Mutating a nanobody against an anti-sigma factor antagonist

The surface covered by this nanobody lay on an anti-sigma factor antagonist from Actinomycetes. It was a largely helical patch of hydrophobic side chains, bordered by arginines and by an acidic loop. All structures described here were computed, and every gain, loss or lack of effect was likewise an estimate rather than a measurement.

Target sequence: MKLTVATTERDDVTIVTVSGEVDVYTAPQLRSALEERIAAGHTAIIVDLQGVGFLDSTGLGVLVGRLKAVKKVDGWLRVVCTNERILRLFGITGLDRVLPIHESVDAALAAGPDDFLEPDVPA

Starting nanobody: QVQLVESGGGMVQPGGSLRLSCAASGFTYTNPISSWVRRAPGKGPEWVSVILQEGDYKSYADSVEGRFTISRDNAKNTLYLQMNSLKPEDTALYYCARFVFLRHGPDKTYWGQGTQVTVSS

A model of the two together, with the target as the first chain:
Amino acid sequence: MKLTVATTERDDVTIVTVSGEVDVYTAPQLRSALEERIAAGHTAIIVDLQGVGFLDSTGLGVLVGRLKAVKKVDGWLRVVCTNERILRLFGITGLDRVLPIHESVDAALAAGPDDFLEPDVPA
Amino acid sequence: QVQLVESGGGMVQPGGSLRLSCAASGFTYTNPISSWVRRAPGKGPEWVSVILQEGDYKSYADSVEGRFTISRDNAKNTLYLQMNSLKPEDTALYYCARFVFLRHGPDKTYWGQGTQVTVSS
Repeated sequence: MKLTVATTERDDVTIVTVSGEVDVYTAPQLRSALEERIAAGHTAIIVDLQGVGFLDSTGLGVLVGRLKAVKKVDGWLRVVCTNERILRLFGITGLDRVLPIHESVDAALAAGPDDFLEPDVPA
Repeated sequence: QVQLVESGGGMVQPGGSLRLSCAASGFTYTNPISSWVRRAPGKGPEWVSVILQEGDYKSYADSVEGRFTISRDNAKNTLYLQMNSLKPEDTALYYCARFVFLRHGPDKTYWGQGTQVTVSS
């Protein structure tokens, strides 16, 4: 199995479209794609997971790590996800409280920069 | 074969501290999601905290944020919850849980039997 990561730009927003499965073997590809965009100054990011059939805790860690990185530079990261099993994973972990999750790319684009909660306190 | 065993509960006065431990045995998965859940008398279960190893992510319920700290020791296969500034409202049976998401097959959830925390004068 493989992971496809495609990056496009819409109105100063970077859309990272992910297809396939995200696990310990493929997660580095997603991490590197997001790191590259953030390092290049693209700090308004939508990660579109609609093509992802499986995501495990390693994949979650990538998303959280990139959220933290982009927030350090006053950016934002929003997720598009409709897969009920993956949404359950977000709910069980409480990540749906810190990652803004939307039903479509258009919905994620229409959300303002103030639609996500400020990260509170990691220790 | 898989067991999660909590310990460290007890009685403590308001403002006190406790450290809960959750030791795992027979557990062979390499990257579980670990969490603490509590059940107060007469109430349903309440998520308390979660830890992911990747990304050094920890998250807490609003009611315990700033007072509780989740951590893990991978060498000992043990999860911890440091609870400071305890309040009577923290009185509950505290469970640890591990969640594993599998590519093929049902997701797996493992629970301990719980350890009682009682905060009262």

Residues were numbered sequentially along each chain, without an antibody scheme. Initially, binder Ile33, Val50, Leu52, Tyr57, Phe99 and Phe101 covered target Leu60, Val64, Leu89, Ile92 and Thr93. In the binder's CDR3, Arg103 formed salt bridges with target Glu21 and Asp23, and Asp107 with target Arg85 and Arg88. Each design was made from the running best and compared with it.

The first design, V50S+D107W, was predicted to diminish binding greatly. Binder Val50 had rested on target Thr93, and tryptophan at 107 could not replace aspartate's salt bridges. No reliable arrangement of the complex emerged, so the new contacts were unknown.

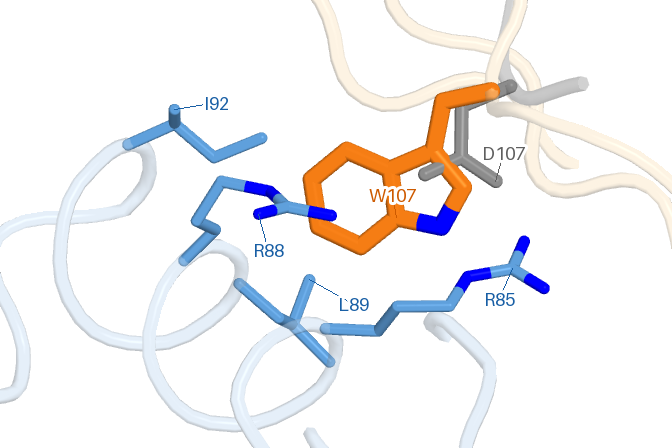
D107W near target Arg85 and Arg88, with the old side chain gray, the new one orange and target residues blue. Throughout, dashed lines are the polar contacts of just the one model drawn; a bond that most other predictions lack is treated as absent in the text.

P32D+D56E was predicted to boost binding and became the running best. Binder Asp32 grazed target Ser57, where proline had made no lasting contact. The longer Glu56 in CDR2 kept its backbone hydrogen bond to target Lys68 and also reached Gly61. The nanobody shifted and its Asn31 lost a hydrogen bond to target Ser57, and neither mutation could be credited alone.

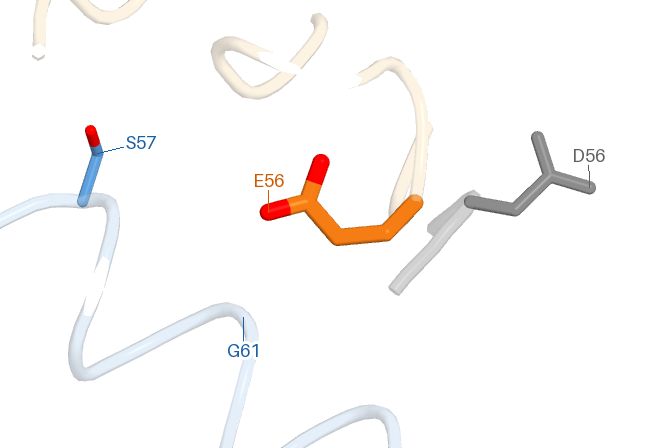
D56E beside target Ser57 and Gly61.

N31P+D107G was predicted to diminish binding. Proline at binder position 31 still touched target Asp56 but lost the backbone hydrogen bond to Ser57, while glycine at 107 gave up the salt bridges to target Arg85 and Arg88. New backbone bonds from binder Asp32 and Gln53 to target Ser57 apparently did not compensate.

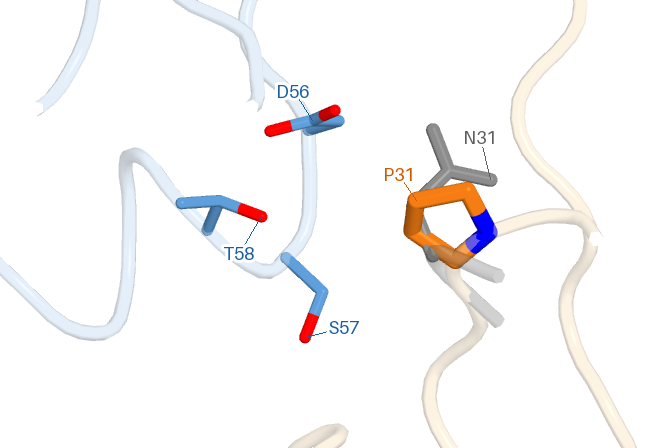
N31P beside target Asp56, Ser57 and Thr58.

With Y57W+H104Y, predicted binding was essentially unchanged. Binder Trp57 kept tyrosine's contacts with target Val64, Thr93 and Leu95 and added Gly94, Val98 and Pro119. Binder Tyr104 only brushed target Glu21, where histidine had no regular partner. The wider contact brought no evident benefit, and neither mutation was kept.

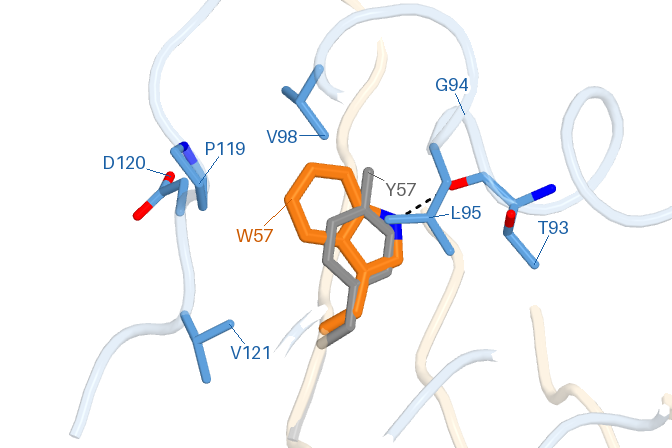
Y57W among target Thr93, Gly94, Leu95, Val98 and Pro119.

E56G+Y57F was predicted to diminish binding. Glycine at binder position 56 lost target Gly61 and Lys68 and merely skimmed Pro122. Binder Phe57 stayed on target Val64 and Leu95 but, lacking a hydroxyl, lost the hydrogen bond to the Thr93 backbone. Either loss could have mattered.

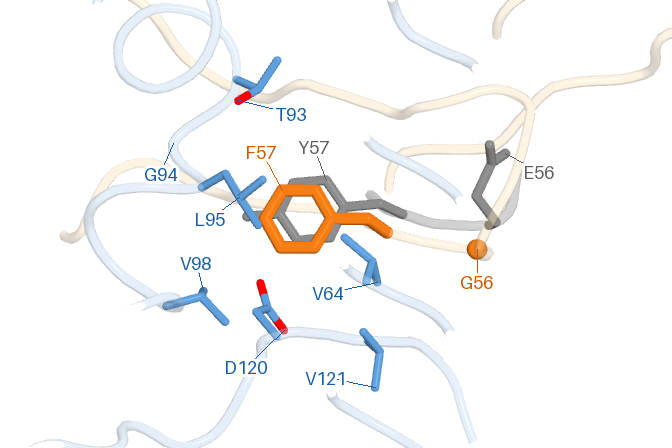
Y57F and E56G with target Val64, Thr93 and Leu95.

Y57W+F101P was predicted to boost binding, and both mutations were carried forward. Binder Trp57 preserved the bond to the target Thr93 backbone and spread onto Gly94 and Val98. At binder position 101, phenylalanine had touched target Leu89 and Ile92, whereas proline met Phe54, Asp56 and Leu89. The backbones of binder Gln53 and Gly105 also gained bonds to target Ser57 and Arg85, respectively. Since Y57W had been neutral alongside H104Y, proline plausibly contributed, perhaps by shaping CDR3.

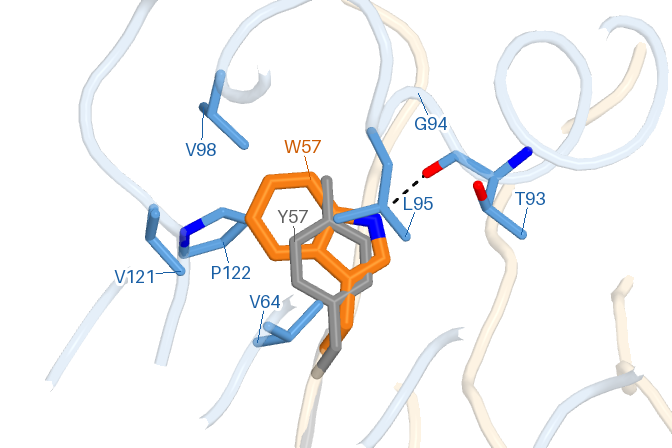
Y57W against target Val64, Thr93, Gly94, Leu95 and Val98.

L102P+D107K was predicted to diminish binding severely, and the complex could not be modelled with confidence. Both original residues had engaged target Arg85, Leu102 through its backbone and Asp107 through a salt bridge. Proline may have distorted that backbone, and lysine would probably have been repelled by the arginine.

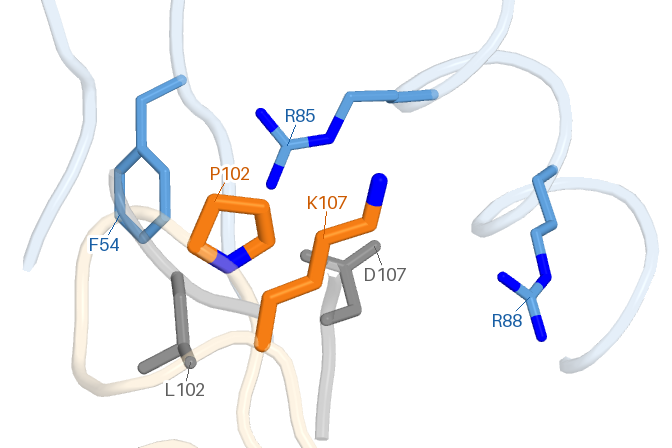
D107K and L102P laid onto the earlier design's pose, near target Phe54, Arg85 and Arg88.

I33S+R103S was predicted to diminish binding sharply. Binder Ile33 had sat against target Thr93, which serine scarcely reached. Serine at binder position 103 retained target Phe54 but lost Met1 and the salt bridges to Glu21 and Asp23. Packing and charge pairing were thus removed together, and their costs could not be separated.

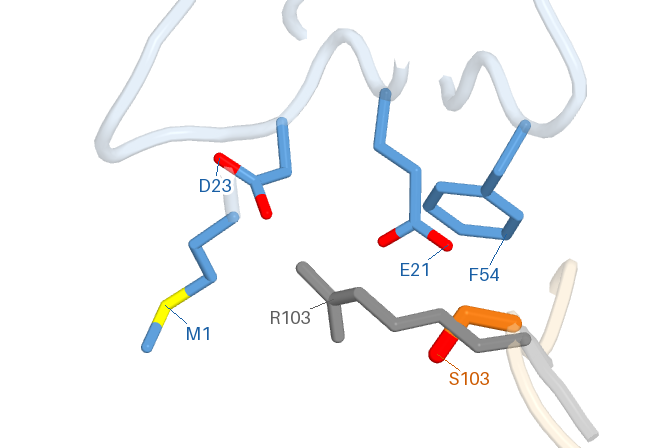
R103S with target Met1, Glu21, Asp23 and Phe54.

For I33F+K58P, the prediction was greatly diminished binding. Binder Phe33 reached beyond target Thr93 to Asp56, Ser57, Leu60 and Leu89, but binder Val50, Glu56 and Pro101 lost their respective contacts with target Thr93, Lys68 and Leu89. The ring may have crowded the interface. Alternatively, proline at 58, a position with no persistent target contact before or after, may have strained CDR2.

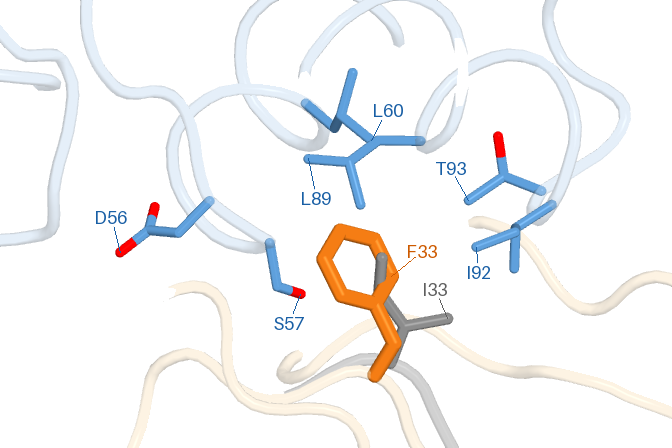
I33F among target Asp56, Ser57, Leu60, Leu89 and Thr93.

W57Y+R103Y was predicted to diminish binding. Restoring tyrosine at binder position 57 gave up target Gly94 and Val98. Binder Tyr103 still lay along the acidic loop and hydrogen bonded to target Asp23, but a neutral side chain was probably a poor substitute for arginine's salt bridges.

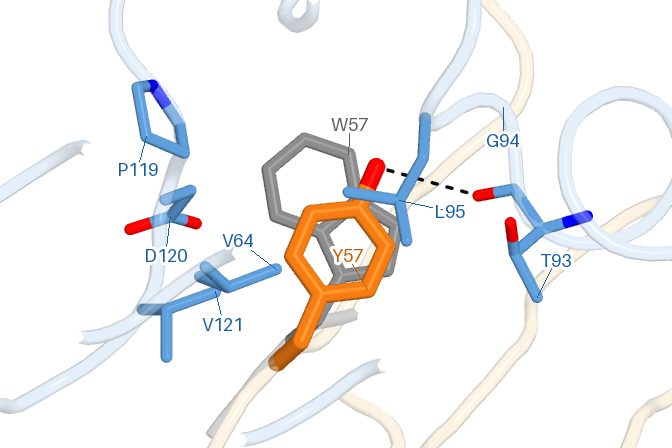
W57Y near target Val64, Thr93, Gly94 and Leu95.

The pair L52M+Q53T was predicted to diminish binding. Binder Met52 kept leucine's contact with target Leu60 and added Ser57. Binder Thr53 lost the backbone bond to target Ser57, although binder Asn31 regained one. This exchange did not clearly explain the decline.

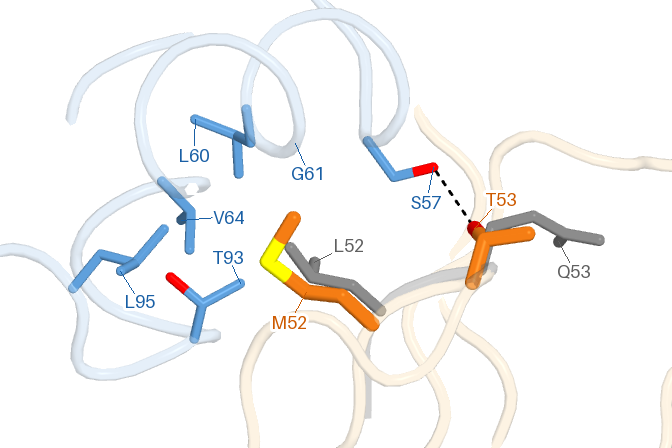
L52M and Q53T beside target Ser57 and Leu60.

I33S+L52Q was predicted to diminish binding by a wide margin. Binder Ser33 made only glancing contact with target Thr93, and binder Gln52 left target Leu60 for Ser57. The nanobody moved, and its Glu56 lost target Gly61 and Lys68. Polar replacements seemed ill suited to this hydrophobic centre.

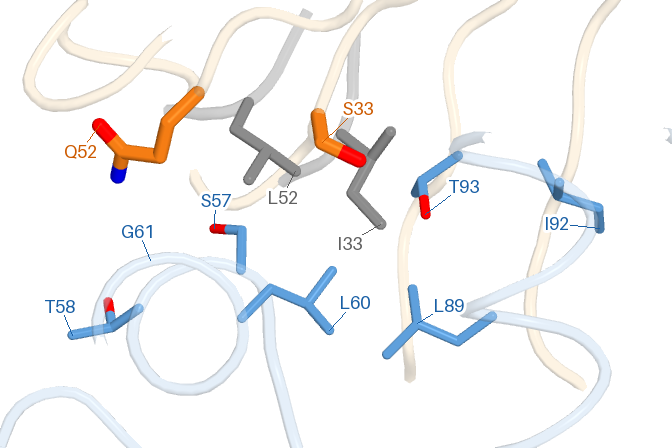
L52Q and I33S with target Ser57, Leu60 and Thr93.

With L102Y+R103F, binding was predicted to diminish. Binder Tyr102 preserved the backbone bond to target Arg85. Binder Phe103 still covered target Met1, Glu21 and Phe54 but formed no salt bridges, again suggesting that bulk could not replace positive charge.

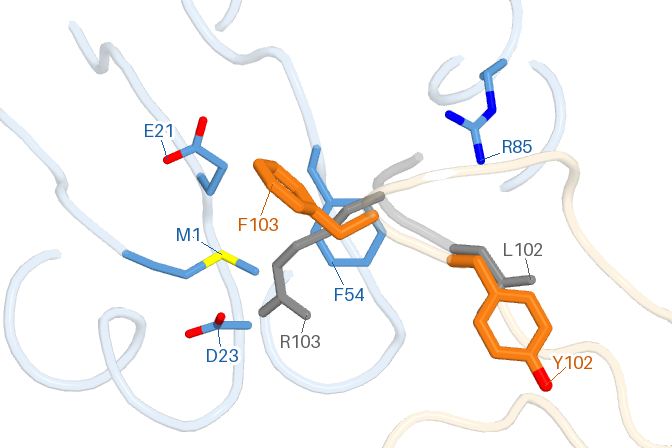
R103F and L102Y with target Glu21, Asp23, Phe54 and Arg85.

Q53A+G105R was predicted to boost binding and became the running best. Binder Ala53 and Arg105 made the same backbone hydrogen bonds as their predecessors, to target Ser57 and Arg85 respectively. The contacts therefore left the gain unexplained.

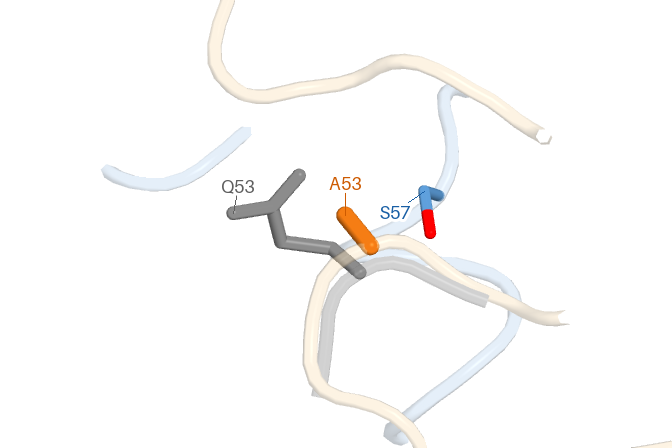
Q53A beside target Ser57.

I33Q+P106D was predicted to diminish binding strongly. Binder Gln33 kept target Thr93 but traded Ile92 for Leu89, which binder Pro101 no longer touched. Binder Asp106 lost proline's faint contact with target Arg85. Burying a polar amide was a plausible cost, though a looser CDR3 could also have contributed.

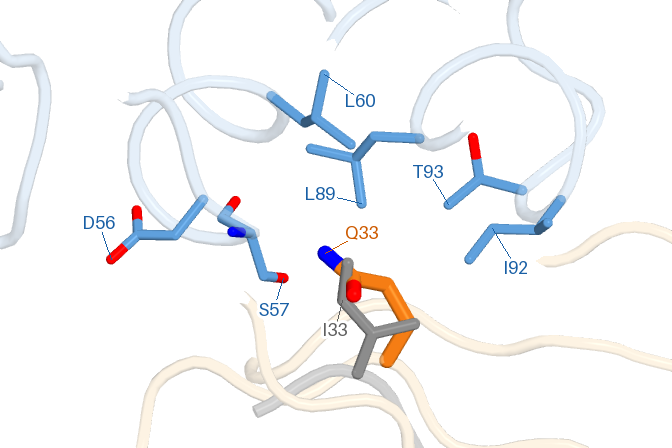
I33Q among target Leu89, Ile92 and Thr93.

V50S+P106Q was predicted to leave binding about the same and was not retained. Binder Ser50 stayed against target Thr93 and hydrogen bonded to the Ile92 backbone, while binder Ser59 gained a bond to the target Thr93 backbone. Binder Gln106 lost the marginal contact with target Arg85. This tolerance pointed to D107W and I33Q as the likelier causes of the earlier losses involving positions 50 and 106, although the backgrounds or substitutions differed.

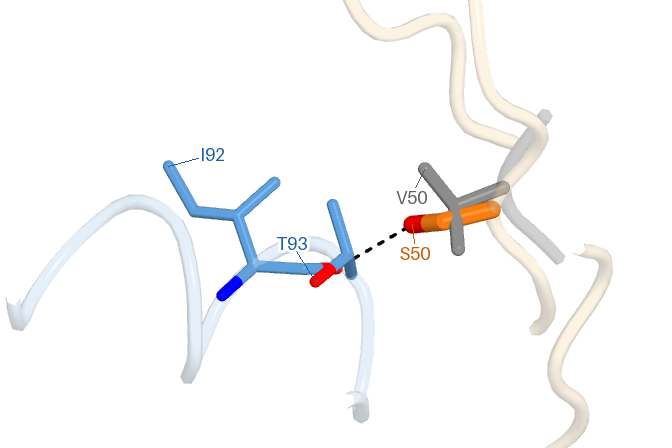
V50S beside target Ile92 and Thr93.

N31M+A53Q was predicted to diminish binding. Binder Asn31 had hydrogen bonded to target Asp56, whereas methionine only grazed that residue and its neighbours. Binder Gln53 lacked alanine's backbone bond to target Ser57, although glutamine had made it in earlier designs. Losing these polar contacts may have accounted for the decline.

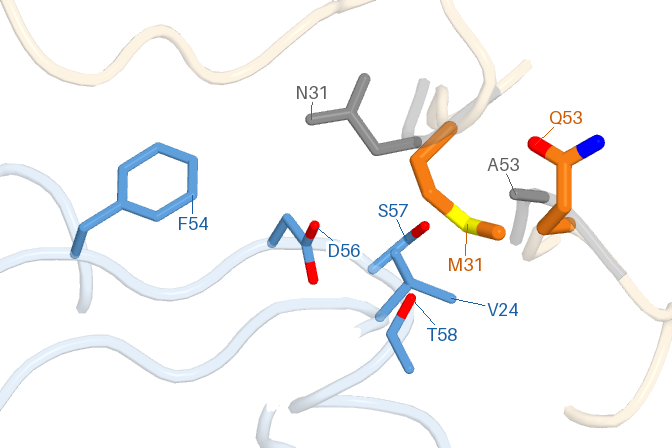
N31M and A53Q near target Val24, Asp56, Ser57 and Thr58.

The best design overall carried P32D+Q53A+D56E+Y57W+F101P+G105R, which together were predicted to boost binding greatly over the starting nanobody.

Final sequence: QVQLVESGGGMVQPGGSLRLSCAASGFTYTNDISSWVRRAPGKGPEWVSVILAEGEWKSYADSVEGRFTISRDNAKNTLYLQMNSLKPEDTALYYCARFVPLRHRPDKTYWGQGTQVTVSS

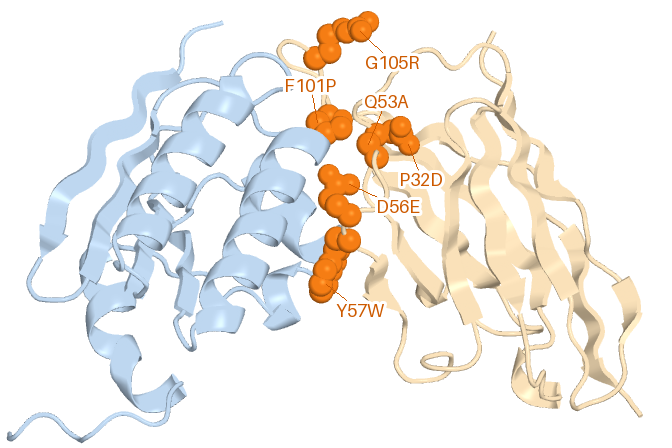
The final complex, with the target pale blue, the binder pale orange and side chains differing from the start as orange spheres.

Taken together, the predictions favored a closely fitted hydrophobic centre, although paired mutations made individual assignments tentative. Binder Ile33 suited target Ile92 and Thr93, and every design with a small, polar or aromatic replacement fared far worse. Around it, the favored binder placed Leu52 on target Leu60, Phe99 on target Leu89 and Ile92, and Pro101 on target Phe54 and Leu89. Binder position 57 was best served by an aromatic ring that could also donate a hydrogen bond to the target Thr93 backbone, whereas position 50 tolerated serine.

At the rim, the predictions favored complementary charges, with binder Arg103 facing target Glu21 and Asp23, and binder Asp107 facing target Arg85. They also favored keeping binder Asn31 on target Asp56, along with the backbone bonds to target Ser57, Lys68 and Arg85. The changes to avoid were removing or reversing those charges, putting polar side chains at binder positions 33 and 52, and adding central bulk at the expense of neighbouring contacts.